# A nanobody against a methionine-rich helix

A glycine sits in a helix at the middle of this binding site. With no side chain, it leaves room for a partner to approach the backbone, and methionines close by supply a flexible, oily surface. The target is a DUF3658 domain-containing protein from Pseudomonadota, possibly a single domain of it, and the binder is a nanobody.

Target sequence: MDEDELPDPDPTPEQMRAFQALSPADIAEMDRRLLSHASTRFRKVAYVVGMSMMEKDDRFKGIFDIFFARRVAELVKAGRLESQGDLRRMRYSEVRLPEK

Starting nanobody: QVQLVESGGRLVQTGGSLRLSCAASGDTSSILIMGWFRQAPGKEREFVAAIWWSTGYAYYADSVAGRFTISRDNAKNTVALQMNSLKPEDTAIYYCAAKAIVGGTLTELYWGQGTQVTVSS

Predicted complex (target, then binder):
């Protein structure tokens, strides 16, 4: 199996505990960052996640890339992003803002 | 803890090329993403390019796509930014940045001290 085709890894129990401790306000800020780095043109999920993690403040200490990727999937489910490709693989999936 | 040291900034002419380097030291096995930001006088620091350490996936700001290339050398714990077709608008202090895991559970954003790139006519 090509390593580039493997799904993103599952979180460890420790990573999961850090994510589960996030407040609703933290979740809203994660979503805000993700949406702010999307456009009407398709962009790789890895781009959007990477940009959100590299913002100047370090608010999400302990929150790994896989949780930002999971928020992308939730935003797609909610209709706030459109997607193509396999959202379990952030290098092989893309998102964009809906036009309407 | 991760320490970042940039090198390679200098004066070049419009249309020229320049390669910046950033050496990471400390717990480099904990790096998730490394990249470059820049800050021109009177402007906010802006994203230039980054690379996911484990996969090598690179991504770029629209303003530099096609002109700049980021690469990594895992053996030397370095990241490089090859800058081609330089314009006066690329004049800035270029900062290396890294998002890294600390203590197994925390992530921290680290910055270098910066290296000056000046592009003249």
């Amino acid at each position: 199996m090509d390593e580039d085709e493997l799904p993103d890894p599952d979180p460890t129990p420790e990573q999961m505990r850090a994510f589960q401790a996030l407040s609703p306000a933290d979740i809203a800020e994660m979503d805000r960052r993700l949406l702010s780095h999307a456009s009407t043109r398709f962009r790789k999920v890895a781009y959007v996640v990477g940009m959100s993690m590299m913002e100047k403040d370090d608010r999400f200490k302990g929150i790994f890339d896989i949780f930002f990727a999971r928020r992308v999937a939730e935003l797609v489910k909610a209709g706030r992003l459109e997607s193509q490709g396999d959202l379990r693989r952030m290098r092989y999936s893309e998102v964009r803002l809906p036009e309407k | 803890q991760v320490q970042l040291v940039e090198s390679g900034g200098r004066l070049v002419q419009t249309g020229g090329s320049l390669r910046l380097s950033c050496a990471a030291s400390g717990d480099t096995s904990s790096i998730l993403i490394m990249g470059w930001f820049r800050q021109a006088p009177g402007k906010e620091r802006e994203f230039v390019a980054a690379i996911w350490w484990s996969t090598g996936y690179a991504y770029y700001a629209d303003s530099v796509a096609g002109r700049f290339t980021i690469s990594r050398d895992n053996a030397k714990n370095t990241v490089a930014l090859q800058m081609n077709s330089l314009k006066p608008e690329d004049t800035a202090i270029y900062y290396c940045a890294a998002k890294a895991i600390v203590g197994g559970t925390l992530t921290e954003l680290y910055w270098g001290q910066g290296t000056q790139v000046t592009v003249s006519s």

The structures and binding effects described here may be plausible, but all are computed and none is measured. Residues are numbered sequentially along each chain, without an antibody numbering scheme. Each mutant is built on and compared with the template, meaning the best design so far.

## CDR2 and the central helix

Tyr59Val + Lys99Met + Leu106Met comes out far behind in the prediction, with no reliable bound structure. In the template, Tyr59 of CDR2 lies against the target's Tyr47, Gly50 and Met51 and hydrogen-bonds to the Gly50 backbone. Valine has neither the reach nor the hydroxyl for that. In CDR3, methionine also gives up Lys99's salt bridge to target Asp58, so the loss may have several sources.

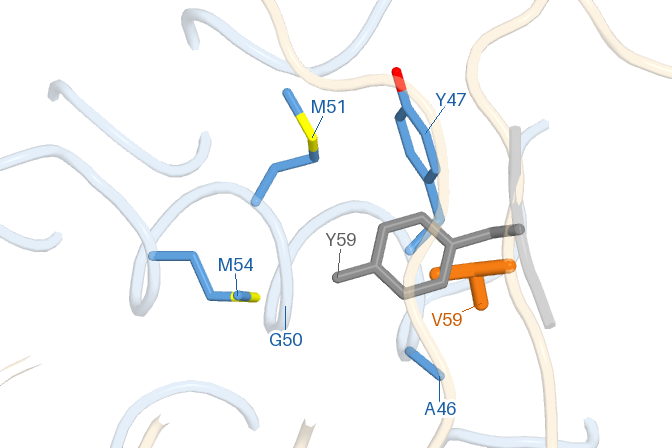
Tyr59Val near target Tyr47, Gly50 and Met51, with the old side chain gray, the new one orange and target residues blue. The close-ups each come from a single predicted structure, whose polar contacts are dashed; the description keeps to bonds found in a majority of the models.

With Ile33Leu + Tyr59Asn + Gly104Arg, predicted affinity decreases sharply, and the model cannot place the binder with confidence. Asparagine can hydrogen-bond, but it is much shorter than tyrosine and lacks a ring to cover the helix. Leucine also reshapes CDR1's contact with target Met53 and Met54, while arginine adds bulk to CDR3.

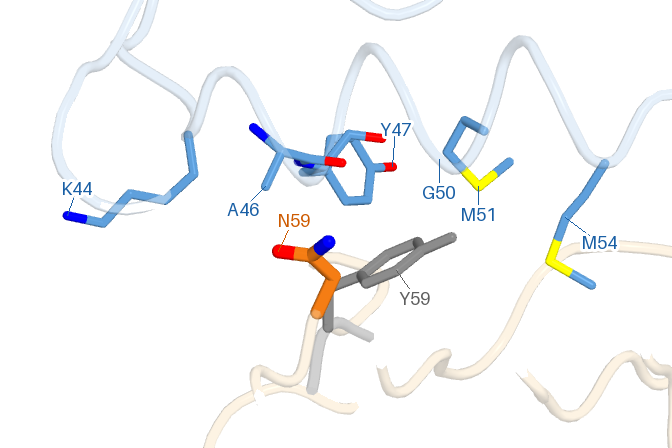
Tyr59Asn beside target Tyr47, Gly50 and Met51.

Leu32Met + Ile33Val + Tyr57Asn + Thr107Arg is predicted to be strongly deleterious and yields no trustworthy complex. The binder's Tyr57 normally rests against target Lys44, Ala46 and Arg91, where an aromatic ring suits the long stems of the basic side chains. Asparagine offers much less surface, and valine at 33 shortens another hydrophobic contact.

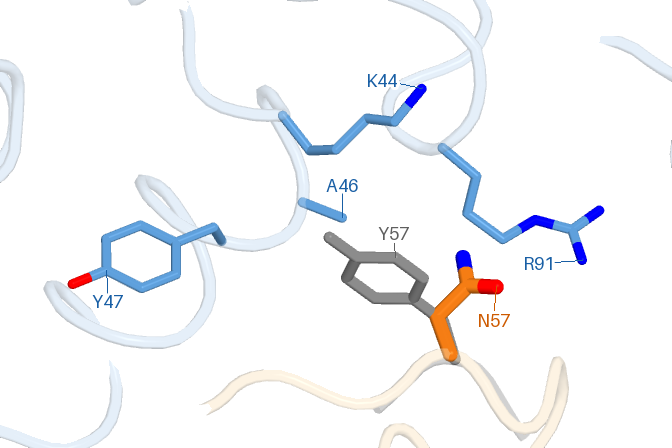
Tyr57Asn laid onto the template's pose, near target Lys44, Ala46 and Arg91.

The modelled interaction gets far weaker with Thr55Trp + Tyr57Glu + Ile101Leu + Glu108Tyr, and its geometry is uncertain. Glutamate at 57 might seem a good match for the target's Lys44 and Arg91, but any attraction fails to rescue this combination. The ring is gone, a bulky tryptophan replaces the threonine touching Arg91, and the binder's Glu108 can no longer pair with target Lys61.

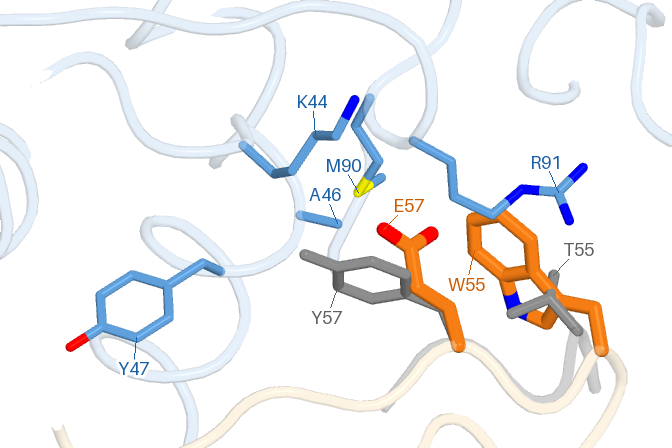
Thr55Trp and Tyr57Glu overlaid on the template's pose, with target Lys44, Ala46 and Arg91.

Ile33Leu + Tyr59Arg + Leu106Ile falls well behind in the prediction, again without a dependable pose. Arginine has length and hydrogen-bond donors, yet it would put a charge on the largely nonpolar patch around target Gly50 and Met51. The other edits only swap isomers, though even that can disturb a close fit.

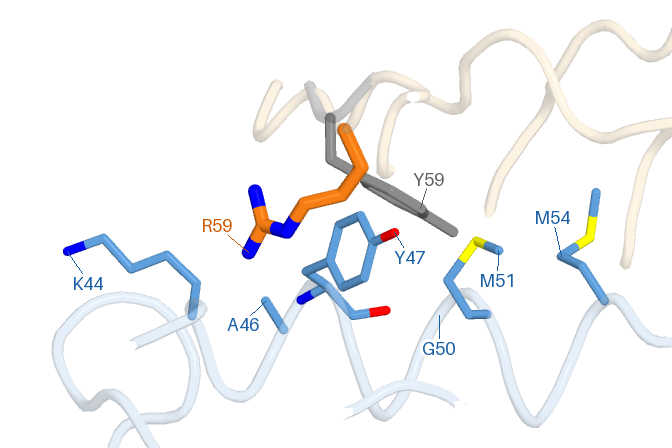
Tyr59Arg placed on the template's pose, beside target Tyr47, Gly50 and Met51.

## CDR1, CDR3 and the end of the helix

Leu32Ile + Lys99Arg + Gly104Ser comes out ahead in the prediction and becomes the template. Where Leu32 only grazed target Met53, isoleucine settles against it. Arg99 keeps lysine's contact with Met53 and the hydrogen bond to its backbone, though not the salt bridge to target Asp58. Ser104 makes only slight contact.

Elsewhere, the binder's Trp111 meets target Lys56, its Glu108 no longer sits close to the like-charged Asp58, and its Asp62 loses a salt bridge to target Arg43. Better packing and less repulsion may outweigh the lost ion pairs, but no single edit can be credited.

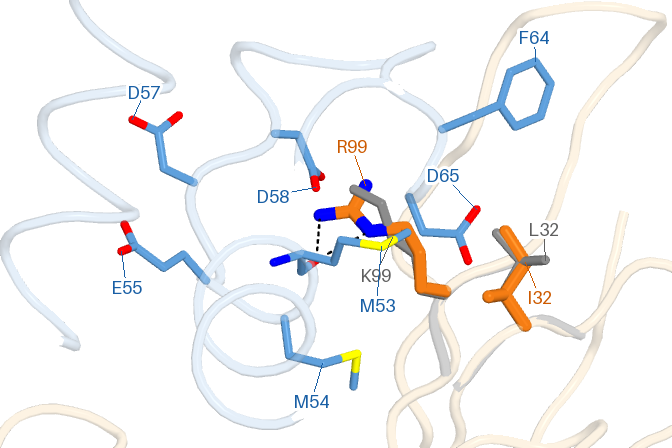
Lys99Arg and Leu32Ile around target Met53, Glu55 and Asp58.

Ser104Arg + Thr105Ser + Leu106Asp is predicted to be about neutral, so the template stays. Arg104 leans against target Glu14, while Ser105 trades threonine's contacts with target Glu14, Ala18 and Phe64 for a backbone hydrogen bond to target Gly62. Asp106 only brushes the surface, and the binder's Trp111 contact is lost. This stretch of CDR3 seems able to rearrange at little net cost.

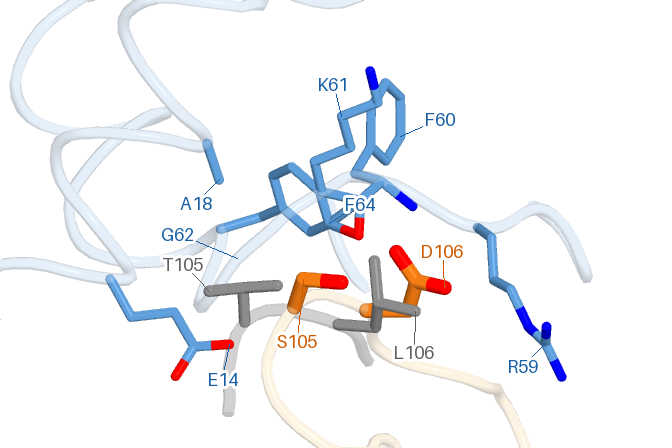
Thr105Ser and Leu106Asp near target Glu14, Ala18, Gly62 and Phe64.

Predicted affinity decreases steeply for Ile32Lys + Arg99Val + Leu109Val. Lys32 gains a salt bridge to target Asp65 but gives up packing against Met53. Val99 still touches the target's methionines, though the hydrogen bond to the Met53 backbone disappears, and Val109 hardly reaches target Met54. The binder's Tyr59 also loses its hydrogen bond, and its Thr105 and Trp111 lose contacts. The new ion pair apparently cannot make up for such widespread loosening.

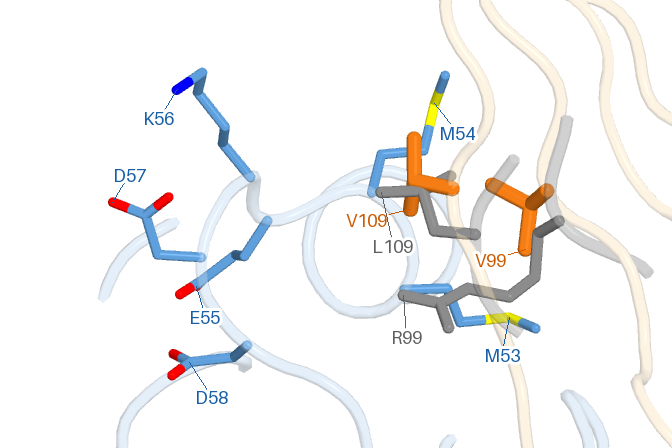
Arg99Val and Leu109Val beside target Met53, Met54 and Lys56.

## Hydrophobic contacts across the site

For Tyr59Thr + Ile101Asp + Ser104Arg + Leu106Gly, the modelled interaction gets much weaker and no convincing pose emerges. Threonine keeps a hydroxyl at 59, but probably too near the binder's own backbone to reach target Gly50. Aspartate meanwhile puts a short, charged group where Ile101 touched the ring of target Phe64.

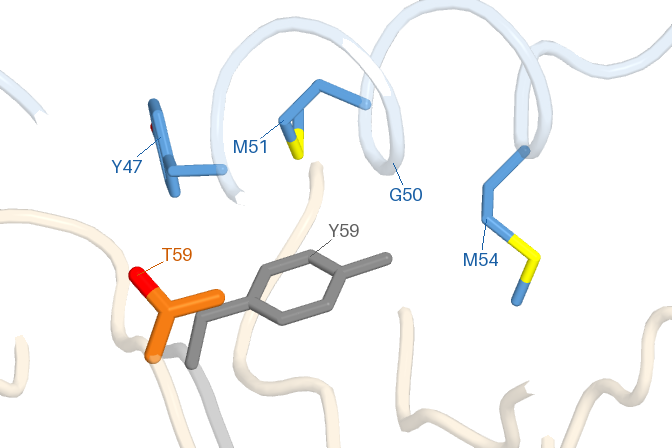
Tyr59Thr facing target Tyr47, Gly50 and Met51.

Ile33Leu + Ala97Val + Thr107Ile + Leu109Pro is predicted to be highly deleterious, with the binding mode left unresolved. The binder's Ile33, Ala97 and Leu109 all border target Met54, so the mutant remodels that pocket from several sides. Proline may also distort the base of CDR3. Nonpolar character alone seems insufficient here.

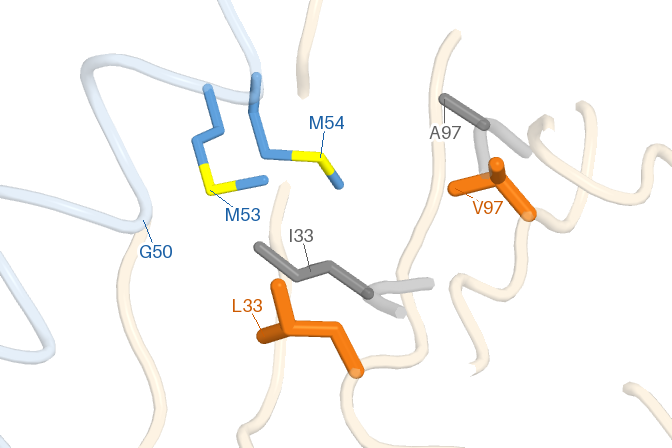
Ile33Leu and Ala97Val around target Met53 and Met54.

Tyr57His + Ile101Val + Ser104Arg lands far behind in the prediction, and its placement is unreliable. Histidine offers a smaller, more polar ring to target Lys44 and Arg91, and valine offers less surface to target Phe64. Since Arg104 was tolerated in the neutral mutant, the other two edits are likelier causes.

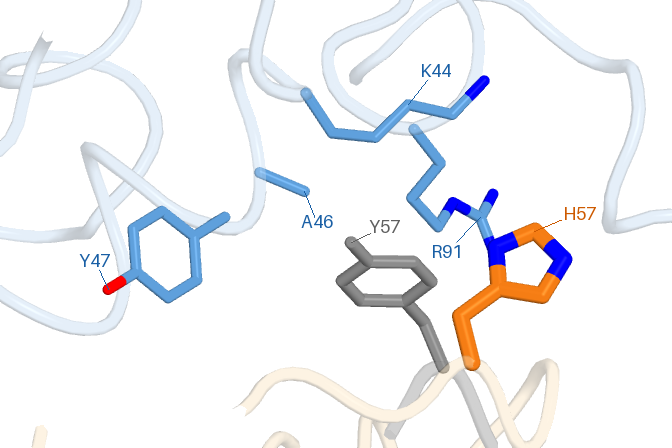
Tyr57His near target Lys44, Ala46 and Arg91.

A large decrease in predicted affinity follows Ile33Thr + Tyr57Phe + Tyr59Phe + Ile101Asp, which has no well-defined complex. Both rings survive, but Phe59 cannot donate a hydrogen bond to target Gly50. Polar residues also replace the isoleucines facing target Met53, Met54 and Phe64, so the value of the tyrosine hydroxyls cannot be separated out.

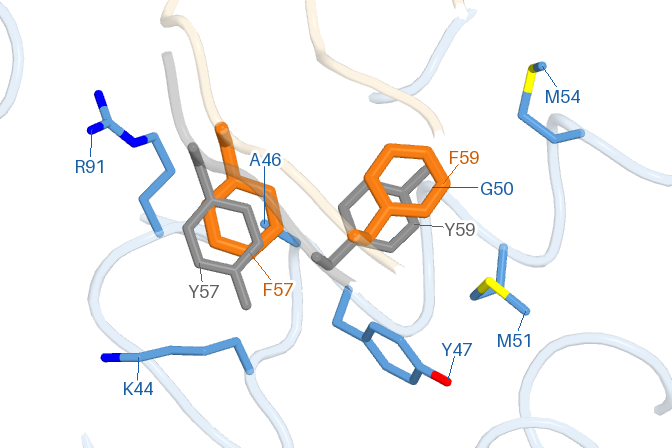
Tyr59Phe and Tyr57Phe with target Lys44, Tyr47, Gly50 and Arg91.

## CDR3 along the target's loop

Ser104Gly + Leu106Phe + Glu108Met leaves predicted affinity essentially unchanged and is not carried forward. Phe106 merely skims target Gly62, Ile63 and Phe64, whereas leucine rested against Gly62. Positions 104 and 108 stay peripheral, and the binder's Trp111 leaves target Lys56. The larger ring seems to find no pocket to fill.

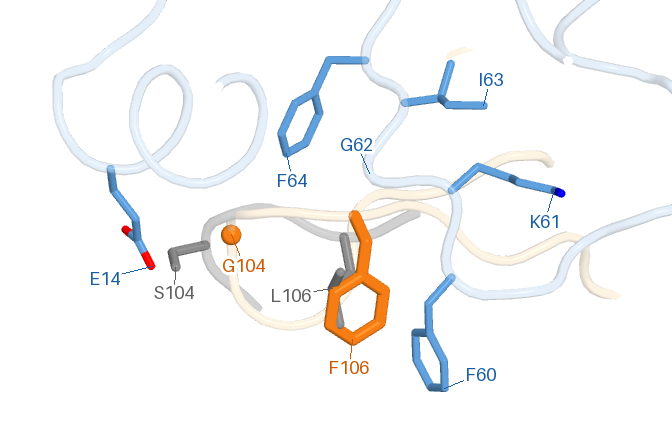
Leu106Phe and Ser104Gly near target Glu14, Gly62 and Phe64.

Met34Val + Trp53Val + Ile101Arg + Glu108Leu is predicted to be beneficial, and the template takes on all four edits. Arg101 keeps isoleucine's contact with target Phe64, plausibly because arginine's long stem and flat tip suit an aromatic ring. The binder's Val34, Val53 and Leu108 have no persistent target contact.

The gains appear elsewhere in CDR3: Ser104 hydrogen-bonds to target Glu14 and, through a backbone contact, to Gln15, which Thr105 now touches. The binder's Leu109 loses target Lys56 but keeps Met54. The loops may have shifted, although the contacts do not reveal which edit is responsible.

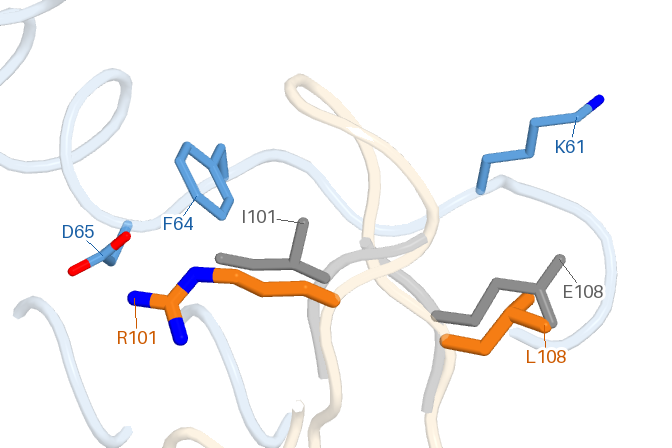
Ile101Arg and Glu108Leu near target Lys61, Phe64 and Asp65.

## Around the target's Ala46 and Gly50

The modelled interaction gets much weaker with Trp52Ile + Ala97Ile + Ser104Arg + Leu109Asp, and no pose is credible. The binder's Trp52 spans target Val49, Gly50, Asp65 and Met90 and hydrogen-bonds to the Ala46 backbone. Isoleucine has neither that breadth nor a side-chain donor. Asp109 also brings a charge toward target Met54, and Arg104 replaces a serine that now forms hydrogen bonds.

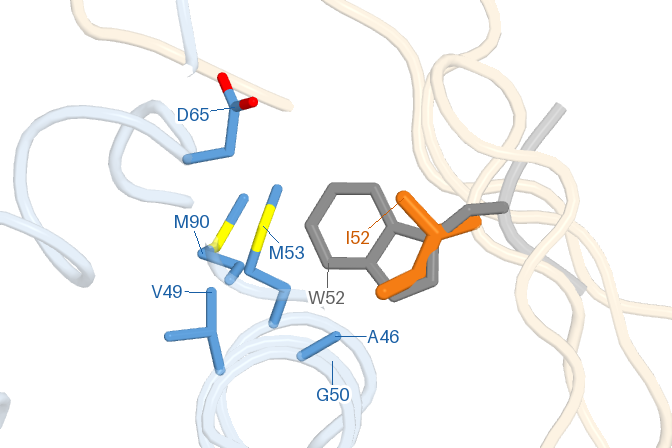
Trp52Ile superimposed on the template's pose, among target Ala46, Val49, Gly50 and Met90.

Trp52Phe + Ser104Val + Thr107Ser comes out behind in the prediction. Phe52 retains only the contact with target Gly50 and, lacking the indole nitrogen, loses the bond to Ala46. Val104 touches target Glu14 and Gln15 without hydrogen-bonding, and the binder's Thr105 slips off Gln15. Ser107 loses threonine's backbone bond to target Gly62 and its packing against Phe64. These modest-looking swaps erode both sides of the interface.

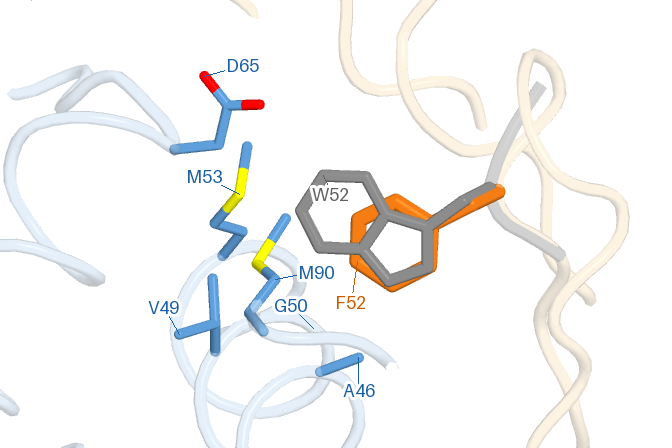
Trp52Phe beside target Ala46, Val49, Gly50 and Met90.

Tyr59Arg + Arg99Lys + Leu106Val + Thr107Arg is predicted to be severely deleterious, leaving the pose in doubt. The ring over target Gly50 is removed again, and a long, charged residue replaces the threonine nestled against target Gly62 and Phe64. Lysine at 99 was compatible with the starting interface, making it a less obvious suspect.

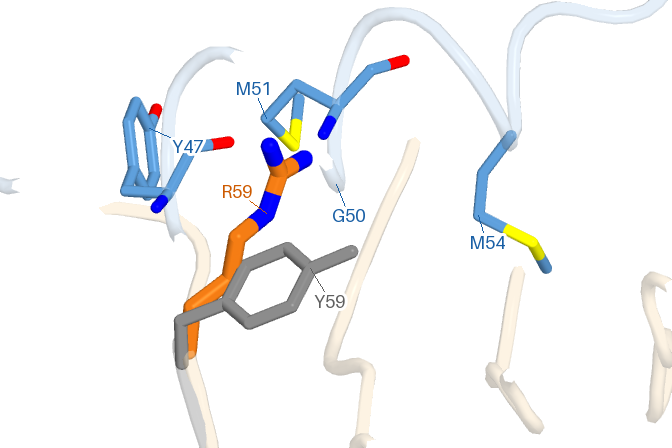
Tyr59Arg set on the template's pose, with target Tyr47, Gly50 and Met51.

## What the target wants

The best design carries Leu32Ile + Met34Val + Trp53Val + Lys99Arg + Ile101Arg + Gly104Ser + Glu108Leu. It comes out far ahead of the start in the prediction, with a moderately confident interface.

Final nanobody: QVQLVESGGRLVQTGGSLRLSCAASGDTSSIIIVGWFRQAPGKEREFVAAIWVSTGYAYYADSVAGRFTISRDNAKNTVALQMNSLKPEDTAIYYCAARARVGSTLTLLYWGQGTQVTVSS

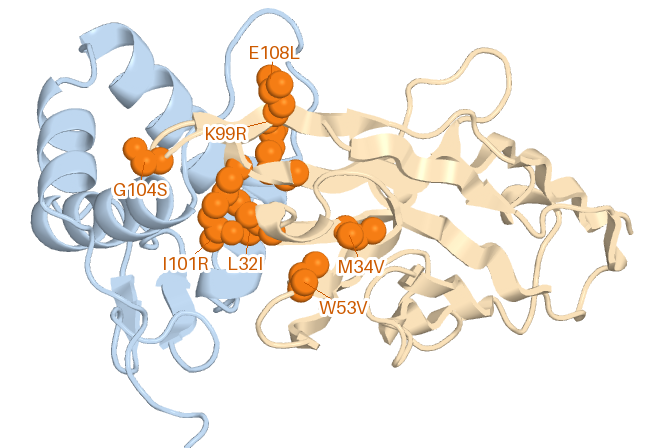
The final complex, with the target pale blue, the binder pale orange and side chains that differ from the start as orange spheres.

The predictions favor large aromatics in CDR2: Trp52 and Tyr59 to cover the helix around target Gly50 and hydrogen-bond to its backbone, and Tyr57 against target Lys44 and Arg91. The target's Met51, Met53 and Met54 suit well-fitted nonpolar partners, here the binder's Ile32, Ile33, Phe37, Phe47 and Leu109.

In CDR3, they favor a long donor at 99, where arginine reaches the backbone of target Met53 and Glu55 despite the like-charged Arg33 nearby. Target Phe64 pairs with the binder's Arg101 and Thr107, while small hydroxyl-bearing residues at 104 and 105 meet the helix carrying target Glu14 and Gln15. Binder positions 106 and 108 look more permissive.

Every mutant here combines edits, so these preferences are inferences. Still, the predictions argue against replacing the binder's Trp52, Tyr57 or Tyr59, reshaping its Ile33 or Leu109, or trading close packing and backbone hydrogen bonds for a salt bridge.